# Reading the interface between a minibinder and a tail assembly chaperone

The starting design is a 63-residue minibinder with three helices. It lays its second helix across its target, a tail assembly chaperone from Planococcaceae, while the first and third helices close in around an adjoining loop.

Target sequence (possibly one domain of the protein): MSLLLTIENKEVQGKPSFAFLKLADSKYGTFQEQTGKMVNGLANILTGIVEGDIQAAAQYWDCATAHLSKKGKPTIEQIEEALESRIEEDGDTEPLLKEIYKEISESGFFKKTVKNYWNDLELMKGFGKDEEEKAQNNLAYEQTLKKKAAIEG

Starting binder sequence: MMTKEEALKLLQEIKDEAREAAKRESPGLSEESALERFATEFTYLFSKLAQFPEFREKLKEEQ

Co-folded model of the target and the binder:
């Protein structure tokens, strides 16, 4: 069952969709010079979720409600207010971030992005110009594994 | 096709950026805390660079 958020006193259900992906790319993506297009919006949102950036939670819900564009899509301001209320109730941003990570990681629509995210980060191991830099990269990777354990929780 | 030298240059650029960001966020921290901040910033920048297939494939070749 997809995530729920109370926005303007109504329960709104987030939805993985092509509308999600289009808005994520256009609004939250990275400009790719080779194609002239905005790309990787979902990956950028996922990165923020894993790194504890609460703005990524707002980005997720903005995209997760994109399928409602003509019928009751909440504004980004309404989404932010709903998240602020939820954070006040929770006393922490972590519950929201964990919920979103779980939804992305378990959704058939998104779970390959999560898998690729972690596989790609593994590449930082052992790469560098000398042994000192390789050791720094390995330590950074070990810290990343701690974040993975924390968000999976 | 990206060369090894180009991939290493990009990696060094994001590491330098991560060091500067960590200094701004964590002046005067212990050596352990400074490493943790650097690791956070480096991972963030690395994850964005790793989204590009040419960079990923080059790193795999250099393992």
């Amino acid at each position: 069952m997809s995530l729920l958020l109370t926005i303007e006193n109504k329960e709104v259900q987030g939805k993985p969709s092509f509308a999600f992906l289009k808005l994520a790319d256009s609004k939250y993506g990275t400009f790719q010079e080779q194609t002239g297009k905005m790309v990787n919006g979902l990956a950028n949102i996922l990165t923020g979720i894993v790194e504890g950036d609460i703005q990524a939670a707002a980005q997720y819900w903005d995209c997760a409600t994109a399928h409602l564009s003509k019928k009751g899509k909440p504004t980004i301001e309404q989404i932010e207010e709903a998240l602020e209320s939820r954070i006040e109730e929770d006393g922490d941003t972590e519950p929201l971030l964990k919920e979103i990570y779980k939804e992305i990681s378990e959704s058939g629509f998104f779970k390959k992005t999560v898998k690729n995210y972690w596989n790609d980060l593994e590449l930082m191991k052992g790469f560098g110009k000398d042994e000192e830099e390789k050791a720094q990269n390995n330590l950074a990777y070990e810290q990343t594994l701690k974040k993975k354990a924390a968000i999976e929780g | 096709m990206m060369t090894k030298e180009e991939a290493l240059k990009l990696l060094q650029e994001i590491k330098d950026e991560a060091r500067e960001a960590a200094k701004r966020e964590s002046p005067g921290l212990s050596e352990e805390s400074a490493l943790e901040r650097f690791a956070t910033e480096f991972t963030y920048l690395f994850s964005k660079l790793a989204q590009f297939p040419e960079f990923r494939e080059k790193l795999k070749e250099e393992q």

All structures and binding effects described here are predictions from computation, with no experimental measurements behind them.

The binder's second helix meets the target's Leu121, Leu123 and Met124, a helical stretch from Asn137 to Lys147, and a patch around Asn44. Its first and third helices both touch the target's Phe127, and the first also makes polar contacts with Glu133, Gln136 and Asn137. Each variant is made from, and compared with, the baseline: the best design so far, initially the starting one.

## Around the target's Leu121 and Phe127

The first variant has phenylalanine in place of Leu59, a residue of the binder's third helix that rests against the target's Leu123 and Phe127. The modelled interaction gets weaker, and no bound arrangement is predicted with confidence. Both side chains are hydrophobic, so shape is the likely issue: a rigid ring may not fit where a branched leucine does.

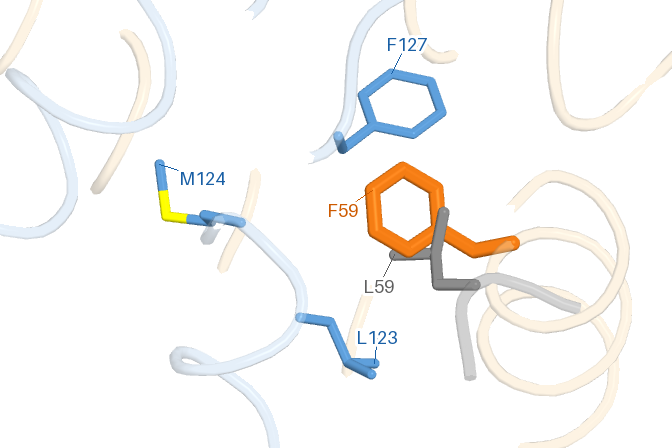
Phenylalanine in place of Leu59 near Leu123, Met124 and Phe127, with the old side chain gray, the new one orange and target residues blue. In every panel, a dashed line is a polar contact in that particular model; the text goes by what most predictions agree on, which may be fewer bonds.

On the binder's second helix, Ser47 only grazes the target's Thr47, Tyr117 and Leu121. Aspartate in place of Ser47 is computed to be unfavorable, and the binder's placement becomes uncertain. A carboxylate beside these largely nonpolar neighbors would probably give up water without finding a compensating partner.

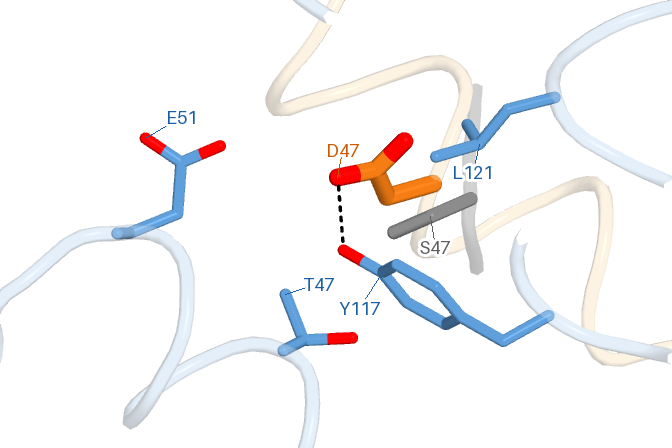
Aspartate in place of Ser47, with the target's Thr47, Glu51, Tyr117 and Leu121.

Next door, the binder's Phe46 lies against the target's Leu121, Leu123 and Met124. With valine in place of Phe46, the modelled interaction weakens and no dependable complex emerges. Valine is still hydrophobic, but it is probably too short to cover the surface that the ring spans.

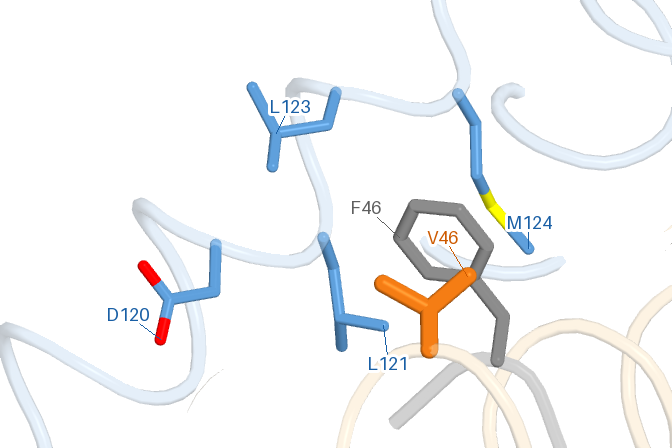
Valine in place of Phe46 beside the target's Asp120, Leu121, Leu123 and Met124.

Arginine in place of Leu11 alters the binder's first helix where it touches the target's Phe127. The mutation is computed to be unfavorable, leaving the docking in doubt. Arginine can stack on aromatic rings, but here its length and charge may disrupt a close hydrophobic fit.

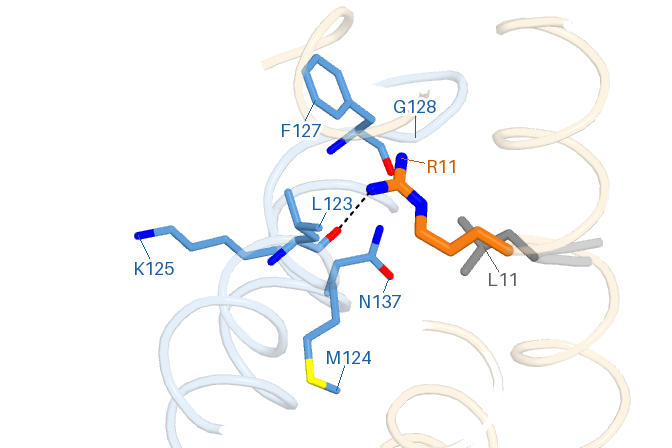
Arginine in place of Leu11, with target residues including Met124, Phe127 and Gly128.

## Along the helix carrying the target's Glu133 and Asn137

The binder's Lys15, on the first helix, forms a salt bridge with the target's Glu133 and a hydrogen bond to Asn137. Arginine in place of Lys15 leaves the modelled interaction essentially unchanged. The arginine lies along Glu133, keeps the salt bridge and hydrogen-bonds to Gln136 instead, while the binder's Gln63 picks up a contact with the target's Phe127. Either positive side chain seems to serve, and the baseline keeps lysine.

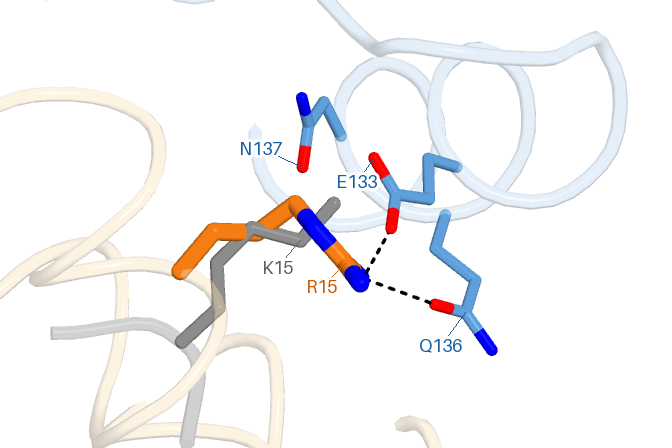
Arginine in place of Lys15, with the target's Glu133, Gln136 and Asn137.

Another variant carries tryptophan in place of Phe42, which reaches from the binder's second helix to the target's Met124, Asn137 and Ala140. The modelled interaction gets weaker, with no trustworthy binding geometry. This ring sits between two helical segments of the target, where there may be little room for a larger one.

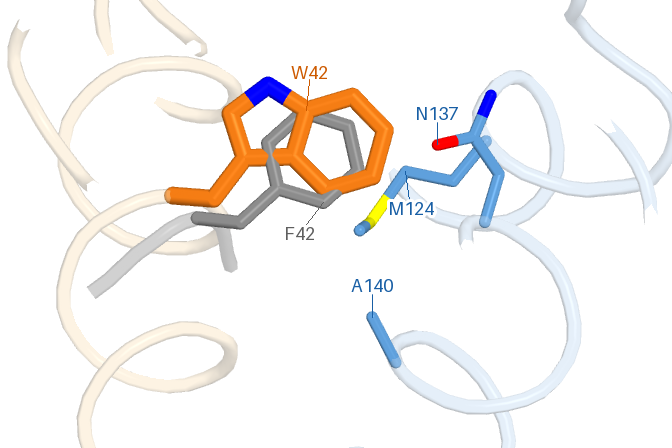
Tryptophan in place of Phe42 among the target's Met124, Asn137 and Ala140.

Threonine in place of Phe42 offers those same target residues a small, polar side chain. It is computed to be unfavorable, and the binder cannot be positioned reliably. Removing the ring probably leaves a gap, which a hydroxyl does little to fill.

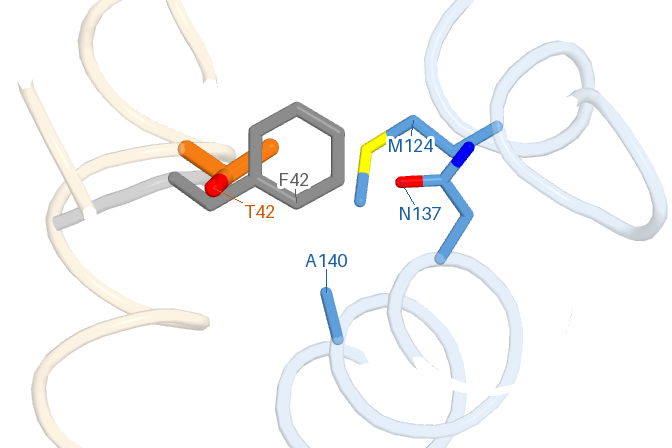
Threonine in place of Phe42, shown with the target's Met124, Asn137 and Ala140.

## Neighboring sites on the Leu123 and Glu133 face

Tyrosine in place of Phe46 adds just a hydroxyl to the binder ring that contacts the target's Leu121, Leu123 and Met124. The result is a weaker modelled interaction and an uncertain complex. The hydroxyl may crowd its neighbors or be buried without a hydrogen-bond partner. Taken with valine, this suggests that the site is particular about both size and polarity.

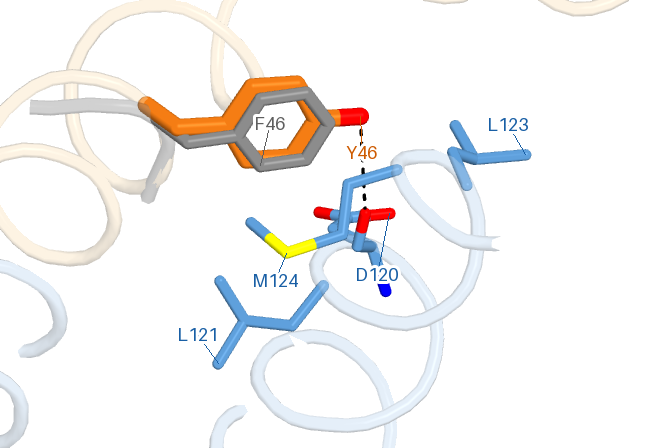
Tyrosine in place of Phe46, with the target's Asp120, Leu121, Leu123 and Met124.

Gln12, on the binder's first helix, makes only glancing contact with the target's Glu133. With glutamate in place of Gln12, the modelled interaction stays about the same. The new negative charge sits close to that of Glu133, but water may screen the repulsion at this peripheral position. The baseline retains glutamine.

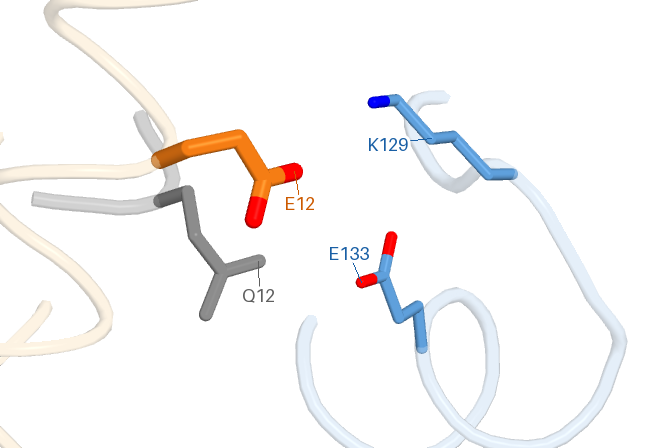
Glutamate in place of Gln12 near the target's Lys129 and Glu133.

Arginine in place of Phe46 presents a long, positive side chain to the target's Leu121, Leu123 and Met124. This mutation is computed to be unfavorable, and the prediction offers no convincing bound state. Although the target's Asp120 is nearby, any attraction to it apparently cannot replace the ring's hydrophobic contact.

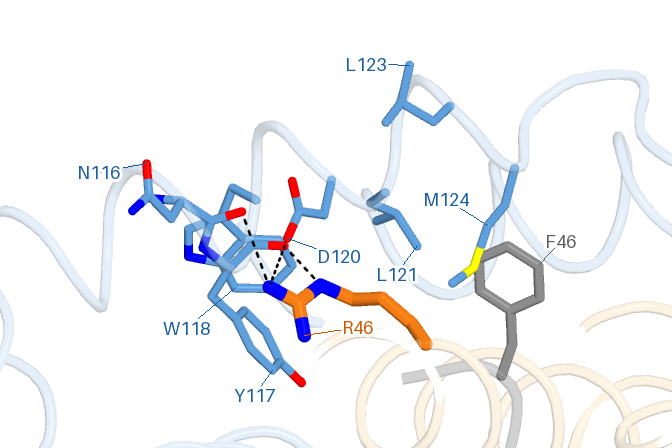
Arginine in place of Phe46, with target residues including Tyr117, Asp120, Leu121, Leu123 and Met124.

Back on the binder's third helix, tryptophan in place of Leu59 changes the contact with the target's Leu123 and Phe127. The modelled interaction weakens, and how the chains would meet is unclear. Both aromatic replacements now point to a space that suits leucine and has little room for a ring.

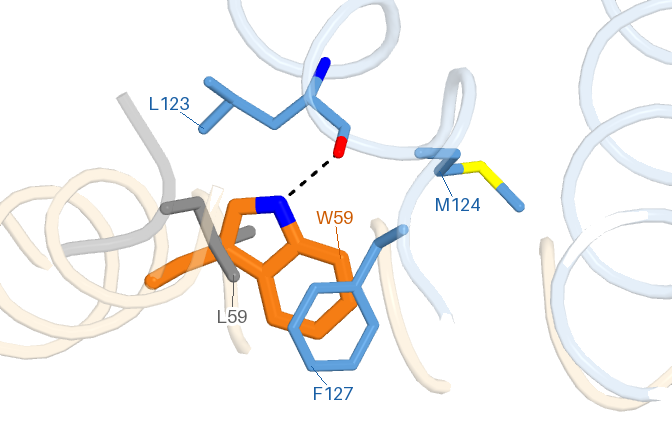
Tryptophan in place of Leu59 beside the target's Leu123, Met124 and Phe127.

Valine in place of Phe42 puts a small hydrocarbon where the binder's ring meets the target's Met124, Asn137 and Ala140. It is computed to be unfavorable, with no well-supported placement. Valine resembles threonine in shape but has no hydroxyl, so polarity alone is unlikely to explain the threonine result. With larger and smaller residues both faring worse, phenylalanine appears to be a close size match.

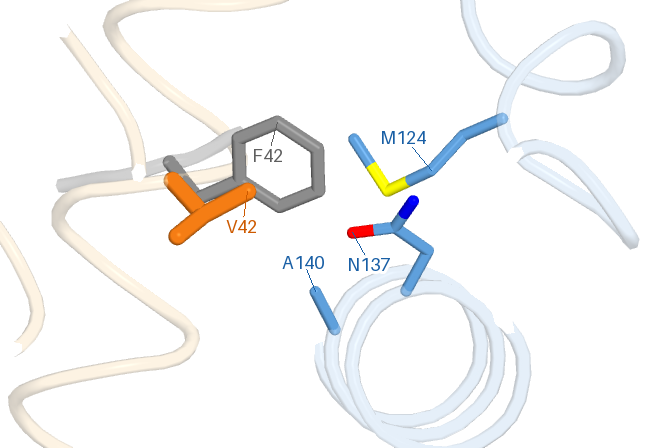
Valine in place of Phe42, with the target's Met124, Asn137 and Ala140.

Glutamate in place of Phe46 brings a negative charge to the target's Leu121, Leu123 and Met124. The modelled interaction gets weaker, and the complex is again poorly defined. Repulsion from the target's Asp120 could contribute, but the explanation common to every replacement here is the loss of a well-fitted, wholly nonpolar ring.

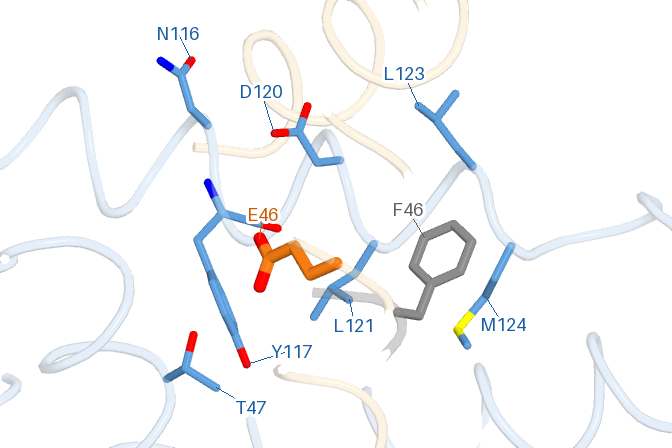
Glutamate in place of Phe46, overlaid on the baseline's pose, with target residues including Asp120, Leu121, Leu123 and Met124.

## The length of the binder's second helix

Near the end of this helix, the binder's Gln51 hydrogen-bonds to the target's Asn40 and Asn44 and leans against Asn40 and Ala43. Serine in place of Gln51 makes no appreciable difference to the modelled interaction. Serine only brushes Asn40, while the binder's Thr40 gains a contact with the target's Glu51. The lost hydrogen bonds may be worth little more than those water would supply, or the new contact may offset them. Glutamine stays in the baseline.

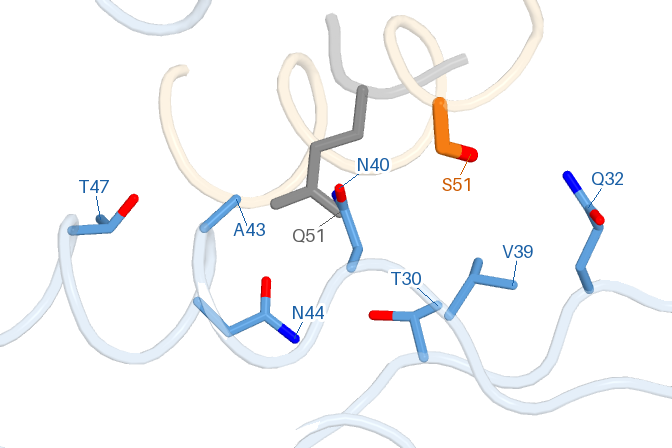
Serine in place of Gln51, with target residues including Asn40, Ala43 and Asn44.

Valine in place of Ser47 revisits the binder position that lightly touches the target's Thr47, Tyr117 and Leu121. The modelled interaction gets stronger, and this variant becomes the baseline. Valine nestles against Tyr117 and Leu121. Elsewhere, the binder's Thr40 and Tyr44 gain contact with the target's Glu51, and Tyr44 hydrogen-bonds to its Asp53. Serine probably underfills a hydrophobic spot, which would explain why added hydrocarbon helps where aspartate's charge hurts.

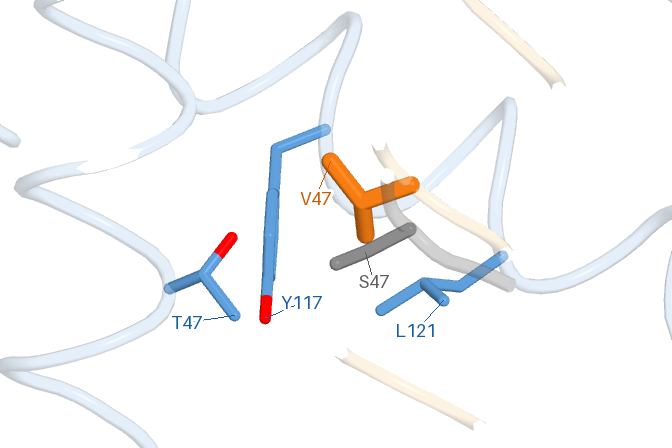
Valine in place of Ser47 beside the target's Thr47, Tyr117 and Leu121.

Toward the other end of the helix, the binder's Leu35 rests on the target's Leu139. Phenylalanine in place of Leu35 is computed to be strongly favorable, and it joins Val47 in the baseline. The ring spreads over the target's Gln136, Leu139 and Ala140, and contact with the target's Gln143 passes from the binder's Ala39 to its Glu36. The likely gain is broader coverage of the helix surface, which seems to have the room for a ring that position 59 lacks.

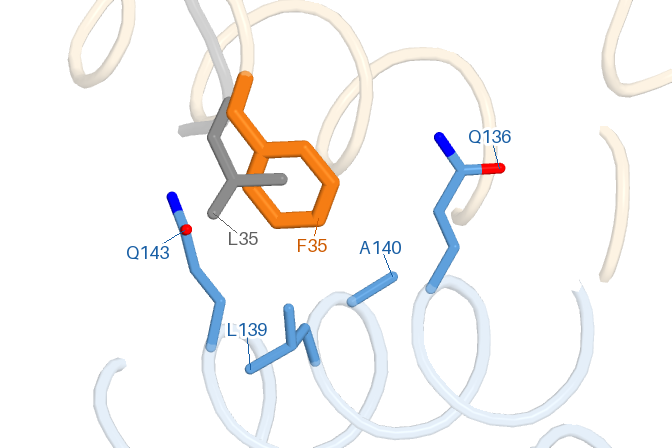
Phenylalanine in place of Leu35, with the target's Gln136, Leu139, Ala140 and Gln143.

## The edge near the target's Thr30 and Gln32

The binder's Lys48 makes only faint contact with the target's Thr30 and Asn44. With glutamine in place of Lys48, the modelled interaction holds roughly steady. Glutamine settles against Thr30, but neither that contact nor the lost charge seems to matter much at this edge. The mutation is not carried forward.

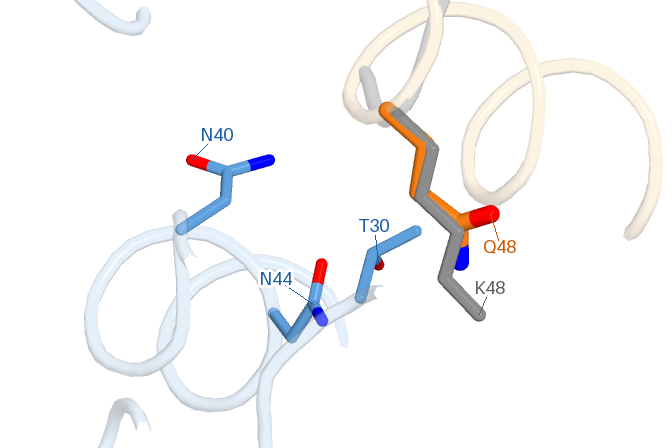
Glutamine in place of Lys48 near the target's Thr30, Asn40 and Asn44.

Phe52, in the loop after the binder's second helix, just skims the target's Gln32 in the current baseline. Aspartate in place of Phe52 makes the modelled interaction much weaker. The aspartate scarcely reaches the target's Gln34, and distant contacts shift. The binder's Ala7 loses the target's Phe127, and its Leu8 loses Gly128 and Lys129. Meanwhile the binder's Lys15 gains a close contact with Asn137, Arg19 a salt bridge to Glu133, and Gln51 a hydrogen bond to Thr30.

The local contacts do not explain so large a loss. One possibility is that Phe52 helps hold the binder's own helices in position.

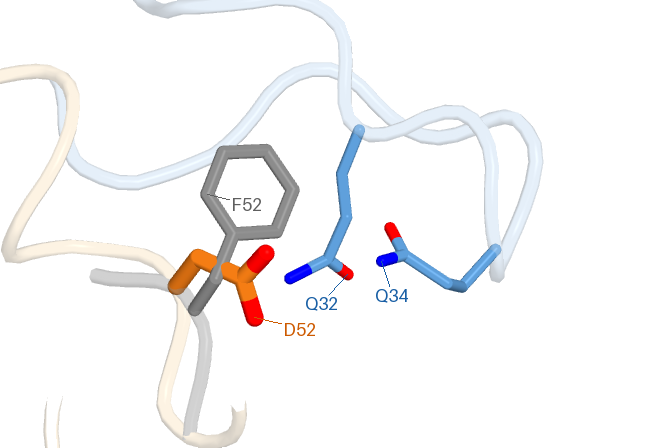
Aspartate in place of Phe52, with the target's Gln32 and Gln34.

## The interface as a whole

The best design overall has valine in place of Ser47 and phenylalanine in place of Leu35. Its modelled interaction is much stronger than the starting design's, and its interface is predicted with confidence.

Final binder sequence: MMTKEEALKLLQEIKDEAREAAKRESPGLSEESAFERFATEFTYLFVKLAQFPEFREKLKEEQ

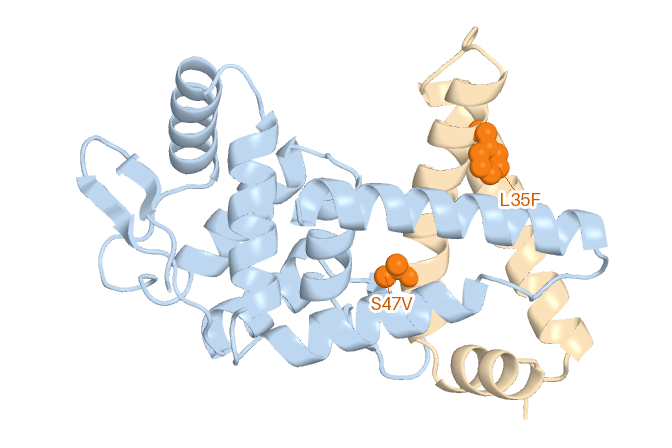
The whole final complex, with the target pale blue, the binder pale orange and the side chains that differ from the start as orange spheres.

The predictions favor a binder that matches this target's hydrophobic surface closely in size and shape. On the second helix, that means phenylalanine at 42 against the target's Met124 and Ala140, and phenylalanine at 46 against Leu121, Leu123 and Met124. They also favor a compact hydrophobe such as valine at 47, facing Tyr117 and Leu121, and a broad ring at 35, covering Gln136, Leu139 and Ala140. Leucines at binder positions 11 and 59 suit the target's Phe127.

The polar rim looks more forgiving. Binder position 15 takes either lysine or arginine opposite the target's Glu133, and the mutations tried at 12, 48 and 51 have little computed effect.

The predictions argue against charge at binder positions 11, 46 and 47, aromatic bulk at 59, shrinking or enlarging the rings at 42 and 46, and aspartate at 52, where the phenylalanine is best kept despite its slight contact with the target.